# A minibinder for a Sulfolobales GCN5-related N-acetyltransferase

A tyrosine on a β-strand marked this site on the target, a GCN5-related N-acetyltransferase from Sulfolobales. Around it lay a helix bearing leucine and phenylalanine, a loop with adjacent arginines, and a helix that began with a pair of isoleucines.

Target sequence: MLIRKAEPKDIDSVADMFERMYTLNSEFDPLLQVHDEISERLKRSLVEDLKSEDSLVAVAEDGGKVIGAVRVRLERREYYIPEKMAVIEEIYVMPGYRREGVGEKLVDFVISELSKKGARSIMARFPAKNIIAESFYRKRGFREIHYEFIKRI

Starting binder, 63 residues in three helices: RKYRLEHIEILANAFYDYFGDDEDPAIDETADRAIALVEEDPDNFRQAANLLADFVQERERQQ

Predicted structure:
Amino acid sequence: MLIRKAEPKDIDSVADMFERMYTLNSEFDPLLQVHDEISERLKRSLVEDLKSEDSLVAVAEDGGKVIGAVRVRLERREYYIPEKMAVIEEIYVMPGYRREGVGEKLVDFVISELSKKGARSIMARFPAKNIIAESFYRKRGFREIHYEFIKRI
Amino acid sequence: RKYRLEHIEILANAFYDYFGDDEDPAIDETADRAIALVEEDPDNFRQAANLLADFVQERERQQ
């Protein structure tokens, strides 16, 4: 299994994976509904992100097949230092790759790449009710830094 | 709703990633039970997801 930066040939596979991740997120809250144009929007943003210094897209490849993906984007924080903070926006591993540590390897890869560029920290964003994701990140040294609360009106 | 079997398997991936090389047979038993719940009825998804989450949280408290 190989972890590498994504290439243009991977865009369709990665977009499909991220759409599936966002569809799963909708199970955690009704206000995480997937946009009708999500497939086209994901592909467009991935094309742009492969060309951008403010993002990193990586894939896990097994036998020539993409089986997992991660996207990190720099988020602007106008009033804090550093003003640009890396955020894991999407991470997905195909079903059937249990016990292979694909998610961990994807996270380790993006941390290593960001460290080479001088990053000292990284954030992860996931649905509040996804307890498994929370535990996965906590075990890897992540902790809460902000809360966003929602109220329906 | 038709994707819920895929969804529970994705959660199981993260569940196993939390445990790494831990070979406690209860890990496999819990994952298998969660998947079976959704195979029986996709409307069991929330129960299955909670089963995985409760198991992880219990093991966190023991560490």
């Amino acid at each position: 299994m190989l972890i590498r930066k994504a290439e243009p040939k991977d865009i369709d596979s990665v977009a499909d994976m991220f759409e599936r991740m966002y569809t799963l997120n909708s199970e955690f809250d009704p206000l995480l509904q997937v946009h009708d144009e999500i497939s086209e929007r994901l592909k467009r943003s991935l094309v742009e992100d492969l060309k951008s210094e403010d993002s990193l897209v990586a894939v896990a490849e097994d036998g020539g097949k993409v089986i997992g993906a991660v996207r990190v984007r720099l988020e602007r924080r106008e009033y804090y230092i550093p003003e640009k903070m890396a955020v894991i926006e999407e991470i997905y591993v195909m079903p059937g790759y249990r016990r292979e540590g694909v998610g961990e390897k994807l996270v380790d890869f993006v941390i290593s790449e960001l460290s080479k560029k001088g990053a000292r920290s990284i954030m992860a964003r996931f649905p509040a009710k996804n307890i498994i994701a929370e535990s996965f990140y906590r075990k890897r040294g992540f902790r809460e830094i902000h809360y966003e609360f929602i109220k329906r009106i | 709703r038709k994707y819920r079997l895929e969804h529970i398997e994705i959660l199981a991936n993260a569940f196993y990633d939390y445990f790494g090389d831990d070979e406690d047979p209860a890990i496999d038993e819990t994952a298998d039970r969660a998947i079976a719940l959704v195979e029986e009825d996709p409307d069991n998804f929330r129960q299955a997801a909670n089963l995985l989450a409760d198991f992880v949280q219990e093991r966190e408290r023991q560490q």

All structures and binding changes here came from a computational model's assessment of predicted interfaces, and none was measured. Each round altered the current lead, initially the starting binder, and was compared with it.

## The central patch and its flanks

Round 1 made the change I10F in the binder's first helix, where isoleucine rested against target L24 and Y92. With I10F introduced, predicted affinity held steady, and the lead stayed as it was. The ring touched the same residues. Binder N13 gained a hydrogen bond to the target R98 backbone, while binder H7 lost target E27 and binder L11 lost target L24, so gains and losses may have cancelled.

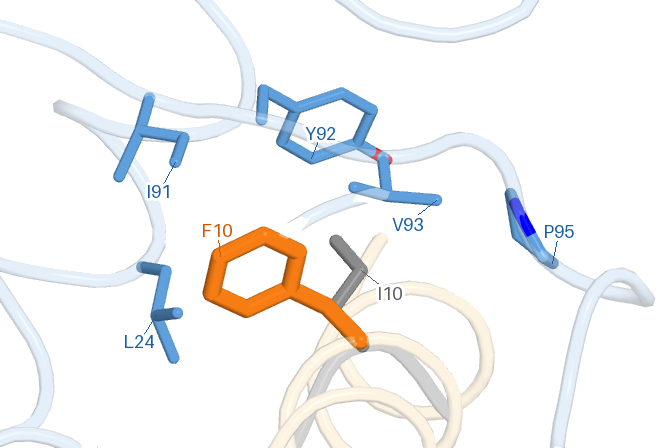
I10F beside target L24, Y92, V93 and P95, with the old side chain gray, the new one orange and target residues blue. Throughout, dashed lines are the polar contacts of just the one model drawn; the text counts only contacts that most of the models share.

Round 2 tried F45Q/R46A in the third helix. F45 lay against target E27, and R46 had no steady partner. Predicted binding strength seemed lower than for the current lead, and the variant was dropped. The model could not place it reliably. Losing the aromatic surface may have mattered, but the two changes could not be separated.

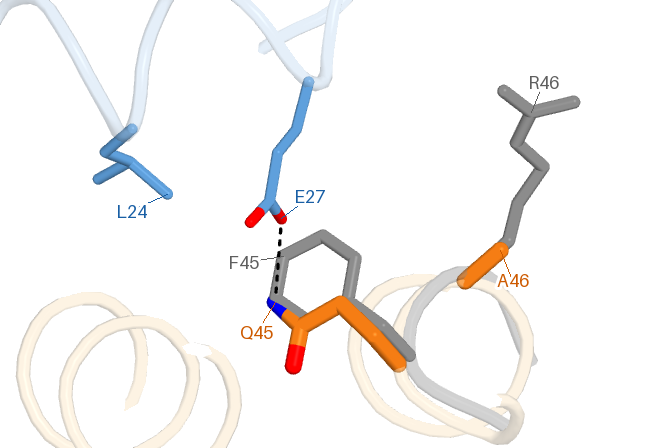
F45Q/R46A near target L24 and E27.

Round 3 introduced D28S in the second helix, replacing an aspartate that formed a salt bridge with target R99. Against the current lead, D28S was predicted to leave binding about the same, and it was not kept. Serine only grazed R99, and the bridge from binder D32 to target R98 also went, while binder R46 gained a hydrogen bond to the target E27 backbone. These bridges seemed dispensable here, perhaps because water competes for exposed charges.

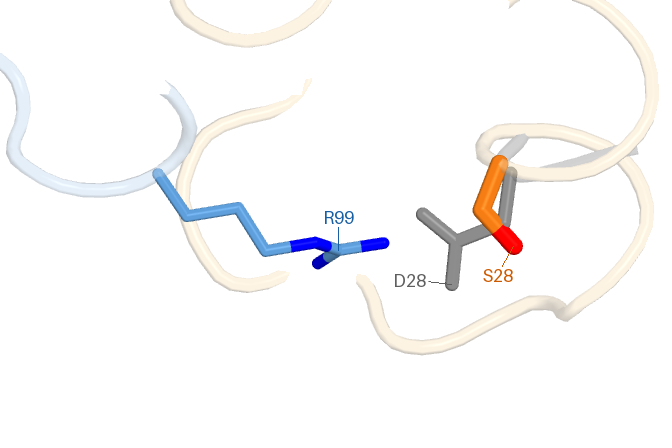
D28S beside target R99.

Round 4 tested H7N. This first-helix histidine touched target T23, L24 and E27 and hydrogen-bonded to E27. With H7N, the modelled association improved, and the variant became the current lead. Asparagine kept the L24 contact and the E27 bond. Binder Y3 reached target T23, and binder L11 and F15 reached target I132, although L11 left L24. A smaller polar side chain may have let the helix settle more favorably.

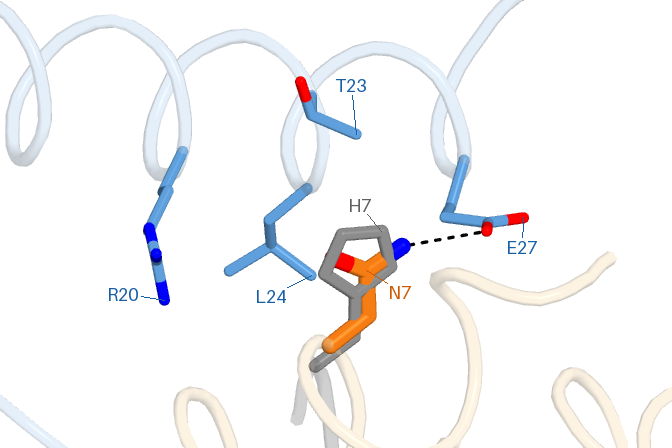
H7N among target R20, T23, L24 and E27.

Round 5 combined E6T/L52D. E6, in the first helix, formed a salt bridge with target R20, and L52, in the third, leaned on target I132. Bearing both changes, the binder was predicted to bind far less strongly, and they were discarded. No dependable binding arrangement emerged. Putting a carboxylate against isoleucine was a plausible cause, though the threonine could have contributed.

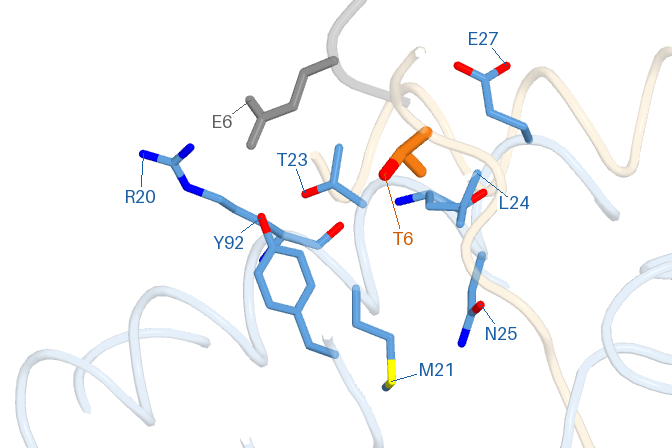
E6T laid onto the earlier design's pose, near target R20, L24 and Y92.

## The first helix along the strand and loop

Round 6 made N13D, at an asparagine that hydrogen-bonded to the backbone of target V93 and M94. The change seemed to hurt predicted binding badly and was set aside. The complex could not be modelled with confidence. Aspartate has nearly the same shape but lacks the amide's hydrogen donor, so it may have set a negative charge against backbone carbonyls.

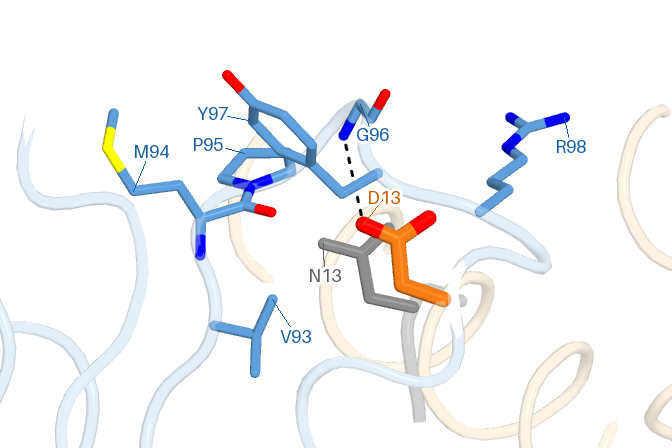
N13D beside the target segment from V93 to R98.

Round 7 tried I10R, where the binder's isoleucine now sat against target L24, Y92 and P95. With I10R introduced, predicted affinity fell sharply, and the lead was unchanged. The model found no trustworthy placement. This largely nonpolar patch, which had tolerated phenylalanine, probably could not make up for stripping water from a charged group, particularly with target R20 nearby.

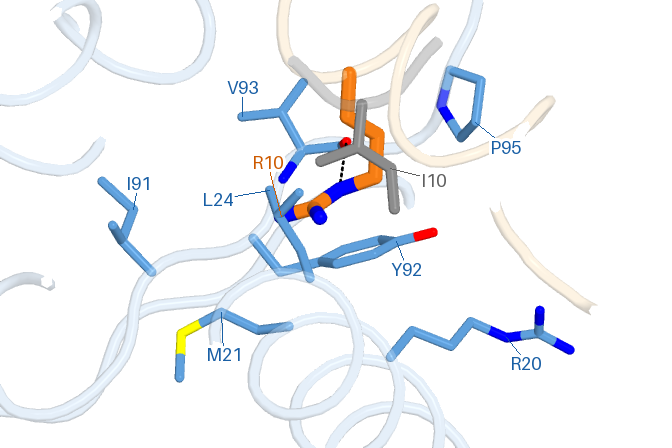
I10R among target R20, L24, Y92 and P95.

Round 8 tested D17M. The binder's aspartate touched target F136 and hydrogen-bonded to the target G103 backbone, while its own backbone bonded to target R140. Computed binding strength seemed level with the current lead, which was retained. Methionine nestled against target V93, G103 and F136, and binder L11 lost target F28. Nonpolar contact apparently made up for the missing hydrogen bonds.

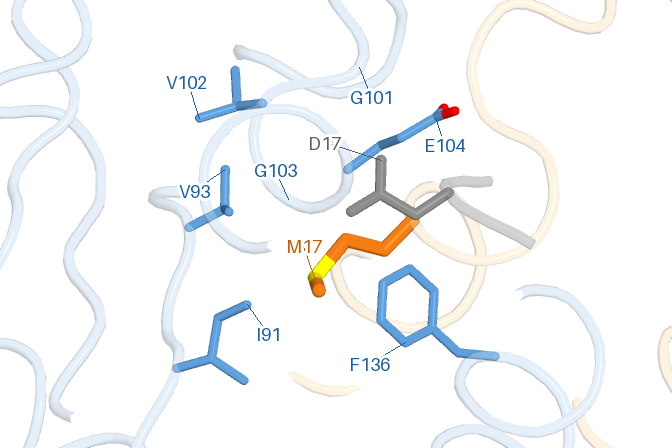
D17M among target V93, G103, E104 and F136.

Round 9 introduced L11P, midway along the first helix, where leucine met target F28 and I132. Against the current lead, L11P was predicted to make a much poorer binder, and it was rejected. Its position on the target was left uncertain. Proline cannot donate a helical backbone hydrogen bond and has less reach than leucine, so both the helix and its packing probably suffered.

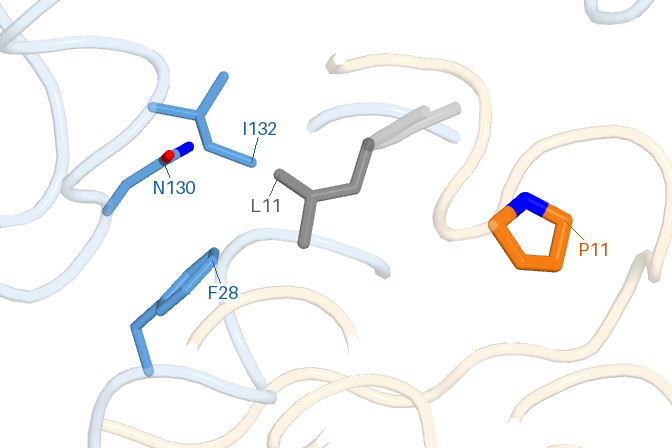
L11P laid onto the earlier design's pose, near target F28, N130 and I132.

Round 10 paired N7Q/D28N. N7 touched target L24 and hydrogen-bonded to target E27, while D28 bridged to target R99. With this pair, the modelled association deteriorated severely, and neither change was kept. No reliable complex was obtained. Since serine had been tolerated at position 28, suspicion fell on the longer glutamine. However, the bulkier histidine had once fitted at position 7, and neither change was tested alone.

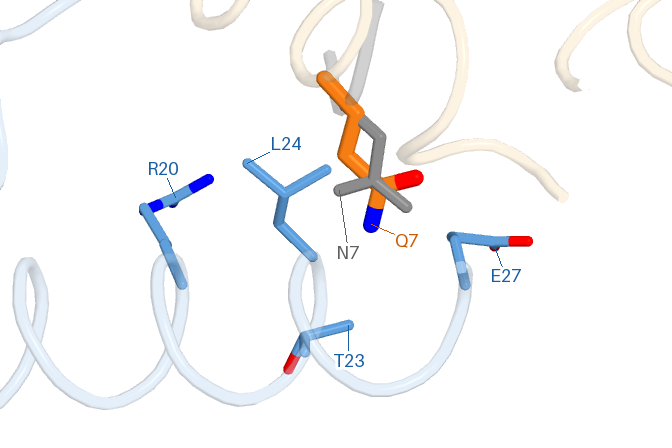
N7Q near target R20, T23, L24 and E27.

Round 11 made D17K, again replacing the aspartate that contacted target G103, F136 and R140. Bearing D17K, the binder was expected to bind far less strongly, and the lead stood. The model did not settle on a convincing arrangement. Since aspartate and methionine had both fitted, positive charge was the likely problem. Target R98 and the backbone amides near G103 may have disfavored it, despite the neighboring acidic E104.

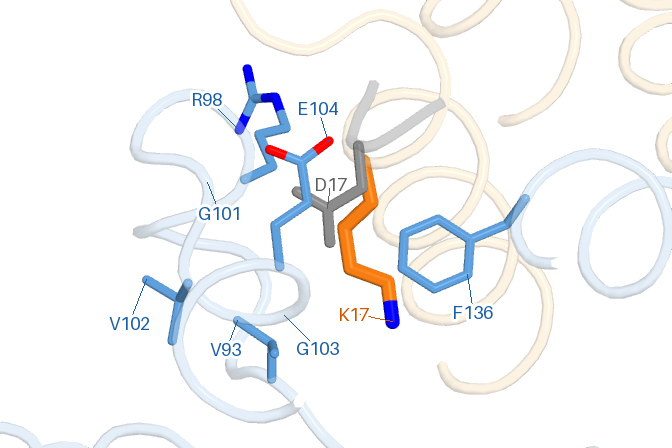
D17K among target V93, R98, G103, E104 and F136.

## The arginine loop and the hydrophobic surfaces

Round 12 combined Y16L/A49F. Y16, in the first helix, lay along target R98 and R99, while A49, in the third, made no lasting contact. The pair seemed to help predicted binding, and the variant became the current lead. Leucine stayed against both arginines, and the new ring reached target F28 and I132. Binder L11 regained target L24, and binder D17 and G20 hydrogen-bonded to target R99. Meanwhile binder N13, F15 and D17 lost target M94, I132 and F136, respectively. Covering more hydrophobic surface was an attractive explanation, but neither change was isolated.

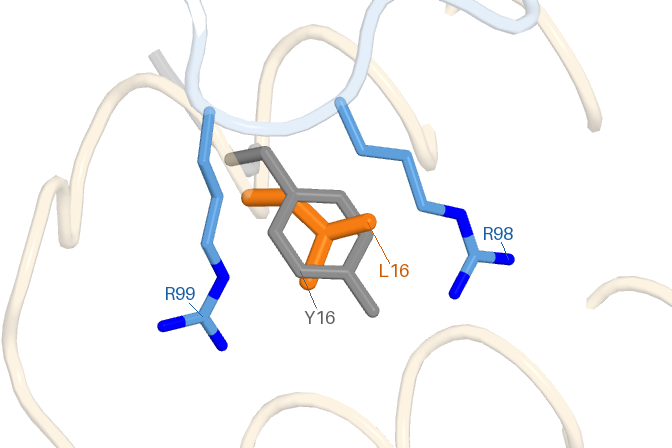
Y16L beside target R98 and R99.

Round 13 tried E6P/I10A. E6 bridged to target R20, and I10 contacted target L24, Y92 and P95. With both introduced, predicted affinity held steady, and the lead did not change. Proline merely brushed R20, Y92 and P95, and alanine kept only Y92. Binder Y3 gained target E19 and R20, perhaps compensating, and binder N7 traded its bond with target E27 for one to the R20 backbone. The proline's place near the helix start, where fewer backbone donors are needed, may explain why it was tolerated.

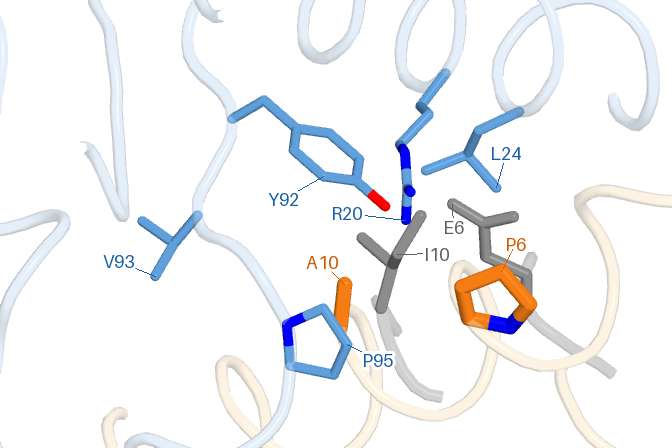
E6P/I10A near target R20, L24, Y92 and P95.

Round 14 returned to I10F, with the isoleucine still against target L24, Y92 and P95. Predicted binding strength seemed higher than for the current lead, and the change was carried forward. Phenylalanine contacted target L24, Y92 and V93. Binder E6 picked up target P95, binder Y3 met target R20, and binder N7 switched from target E27 to the R20 backbone. Binder R4 and L11 lost packing against target E27 and F28, respectively. The same change had been neutral in round 1, so the intervening changes may have positioned the helix to make use of the ring.

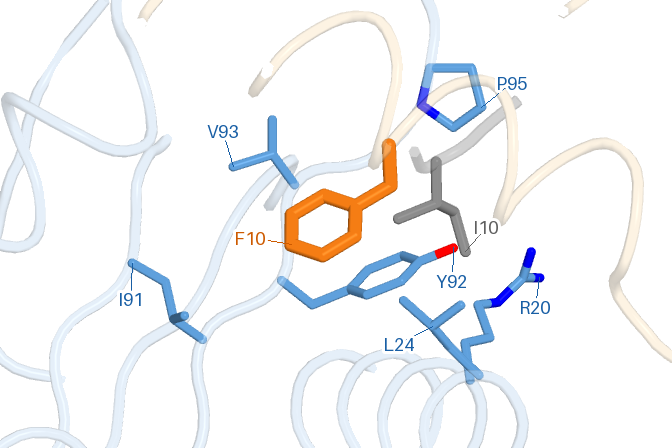
I10F among target R20, L24, Y92, V93 and P95.

Round 15 tested F45M, at a third-helix ring that now covered target L24 and E27. Against the current lead, F45M was predicted to leave an essentially unchanged binder, and it was not adopted. Methionine made only glancing contact with those residues. Close aromatic packing therefore seemed unnecessary here, at least with a nonpolar replacement.

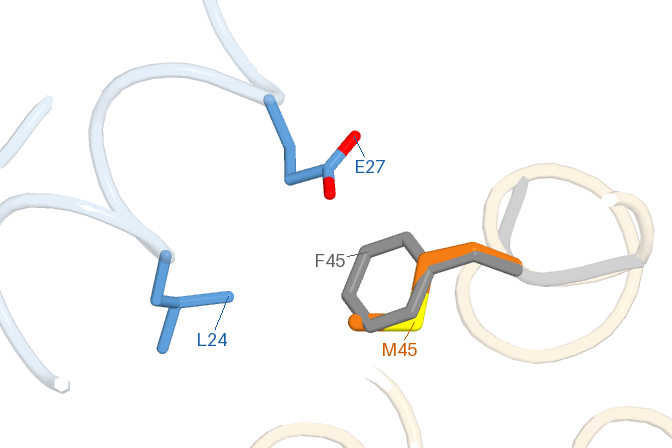
F45M beside target L24 and E27.

Round 16 revisited L11P, with the leucine now between target L24 and I132. With L11P, the modelled association deteriorated, and leucine was retained. Proline scarcely reached either partner, and binder N7 lost L24, although binder E9 gained a hydrogen bond to the target G96 backbone. The drop was milder than in round 9, possibly because the added aromatic residues helped hold the complex together.

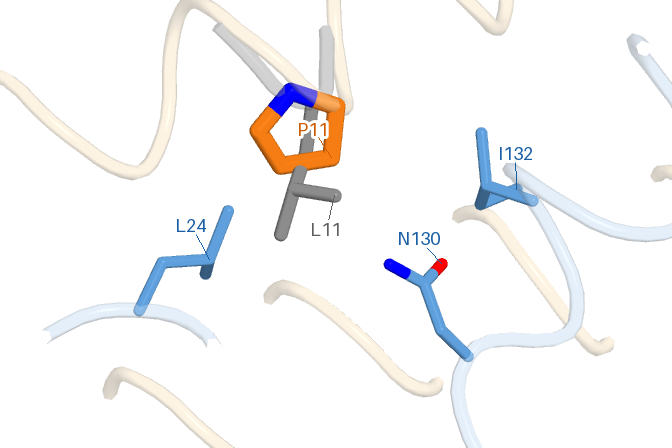
L11P near target L24, N130 and I132.

Round 17 introduced N7G. The binder's asparagine touched target L24 and hydrogen-bonded to target Y92 and the R20 backbone. Bearing N7G, the binder was predicted to bind less strongly, and the change was dropped. Glycine had only faint contact with L24 and Y92. Binder E6 lost target P95 and binder D28 lost its bridge to target R98, while binder R4 regained packing against target E27. Removing the amide's hydrogen bonds and making the helix more flexible probably both contributed.

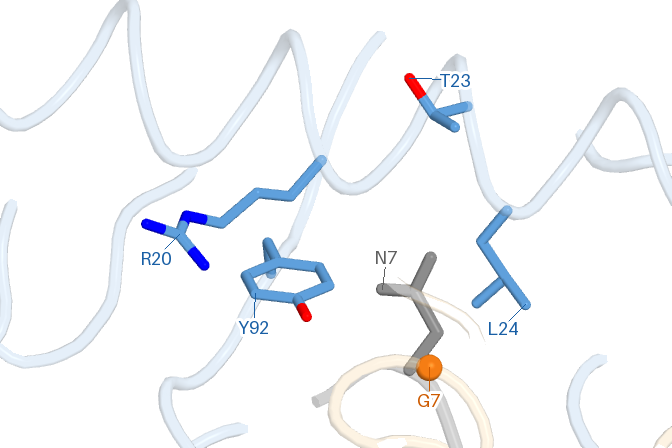
N7G among target R20, T23, L24 and Y92.

Round 18 made L16R, where the binder's leucine rested along target R98 and R99. The change seemed to hurt predicted binding and was not kept. Arginine found no steady partner, binder D32 lost its bridge to R98, and binder L52 lost target I132. Tyrosine and leucine could both lie against the arginines' hydrocarbon stems, whereas another positive charge was probably repelled.

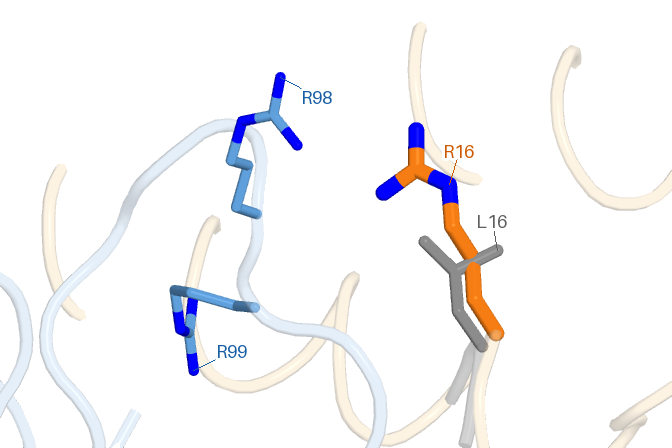
L16R beside target R98 and R99.

## What the predictions favored at this site

The best design was the lead from round 14, carrying H7N/I10F/Y16L/A49F. It was predicted to bind far better than the starting binder, with a confidently modelled interface.

Final sequence: RKYRLENIEFLANAFLDYFGDDEDPAIDETADRAIALVEEDPDNFRQAFNLLADFVQERERQQ

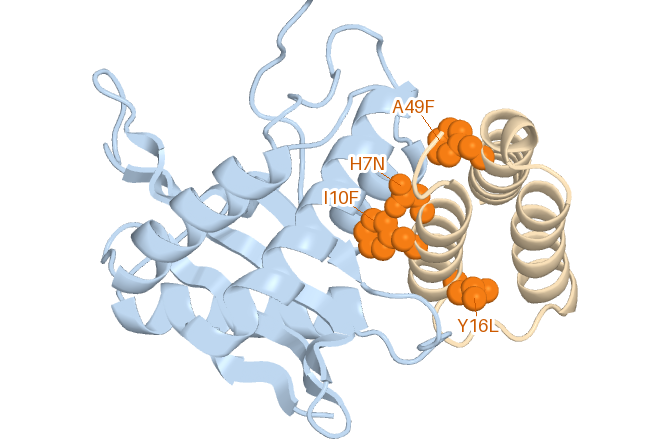
The final complex, with the target pale blue, the binder pale orange and side chains that differ from the start as orange spheres.

The predictions favored a nonpolar center on the binder's first helix, with phenylalanine at position 10 against target L24, Y92 and V93, and leucine at 11 between target L24 and I132. Beside these, position 7 did best with a compact amide that could hydrogen-bond to target Y92 and the R20 backbone. On the third helix, F49 and L52 covered the target's F28 and I132 patch, though neither was tested alone, and position 45 accepted phenylalanine or methionine.

Near target R98 and R99, the model preferred an uncharged, largely nonpolar side chain at binder position 16. Binder D28 and D32 supplied salt bridges, but these seemed expendable in round 3. Position 17 accepted aspartate or methionine, and position 13 fared much better as asparagine than as aspartate.

The predictions argued against positive charge at binder positions 10, 16 and 17, negative charge at 13, glycine at 7 and proline at 11. Aspartate at 52 and glutamine at 7 or 45 were also suspect, though each was seen only alongside another change.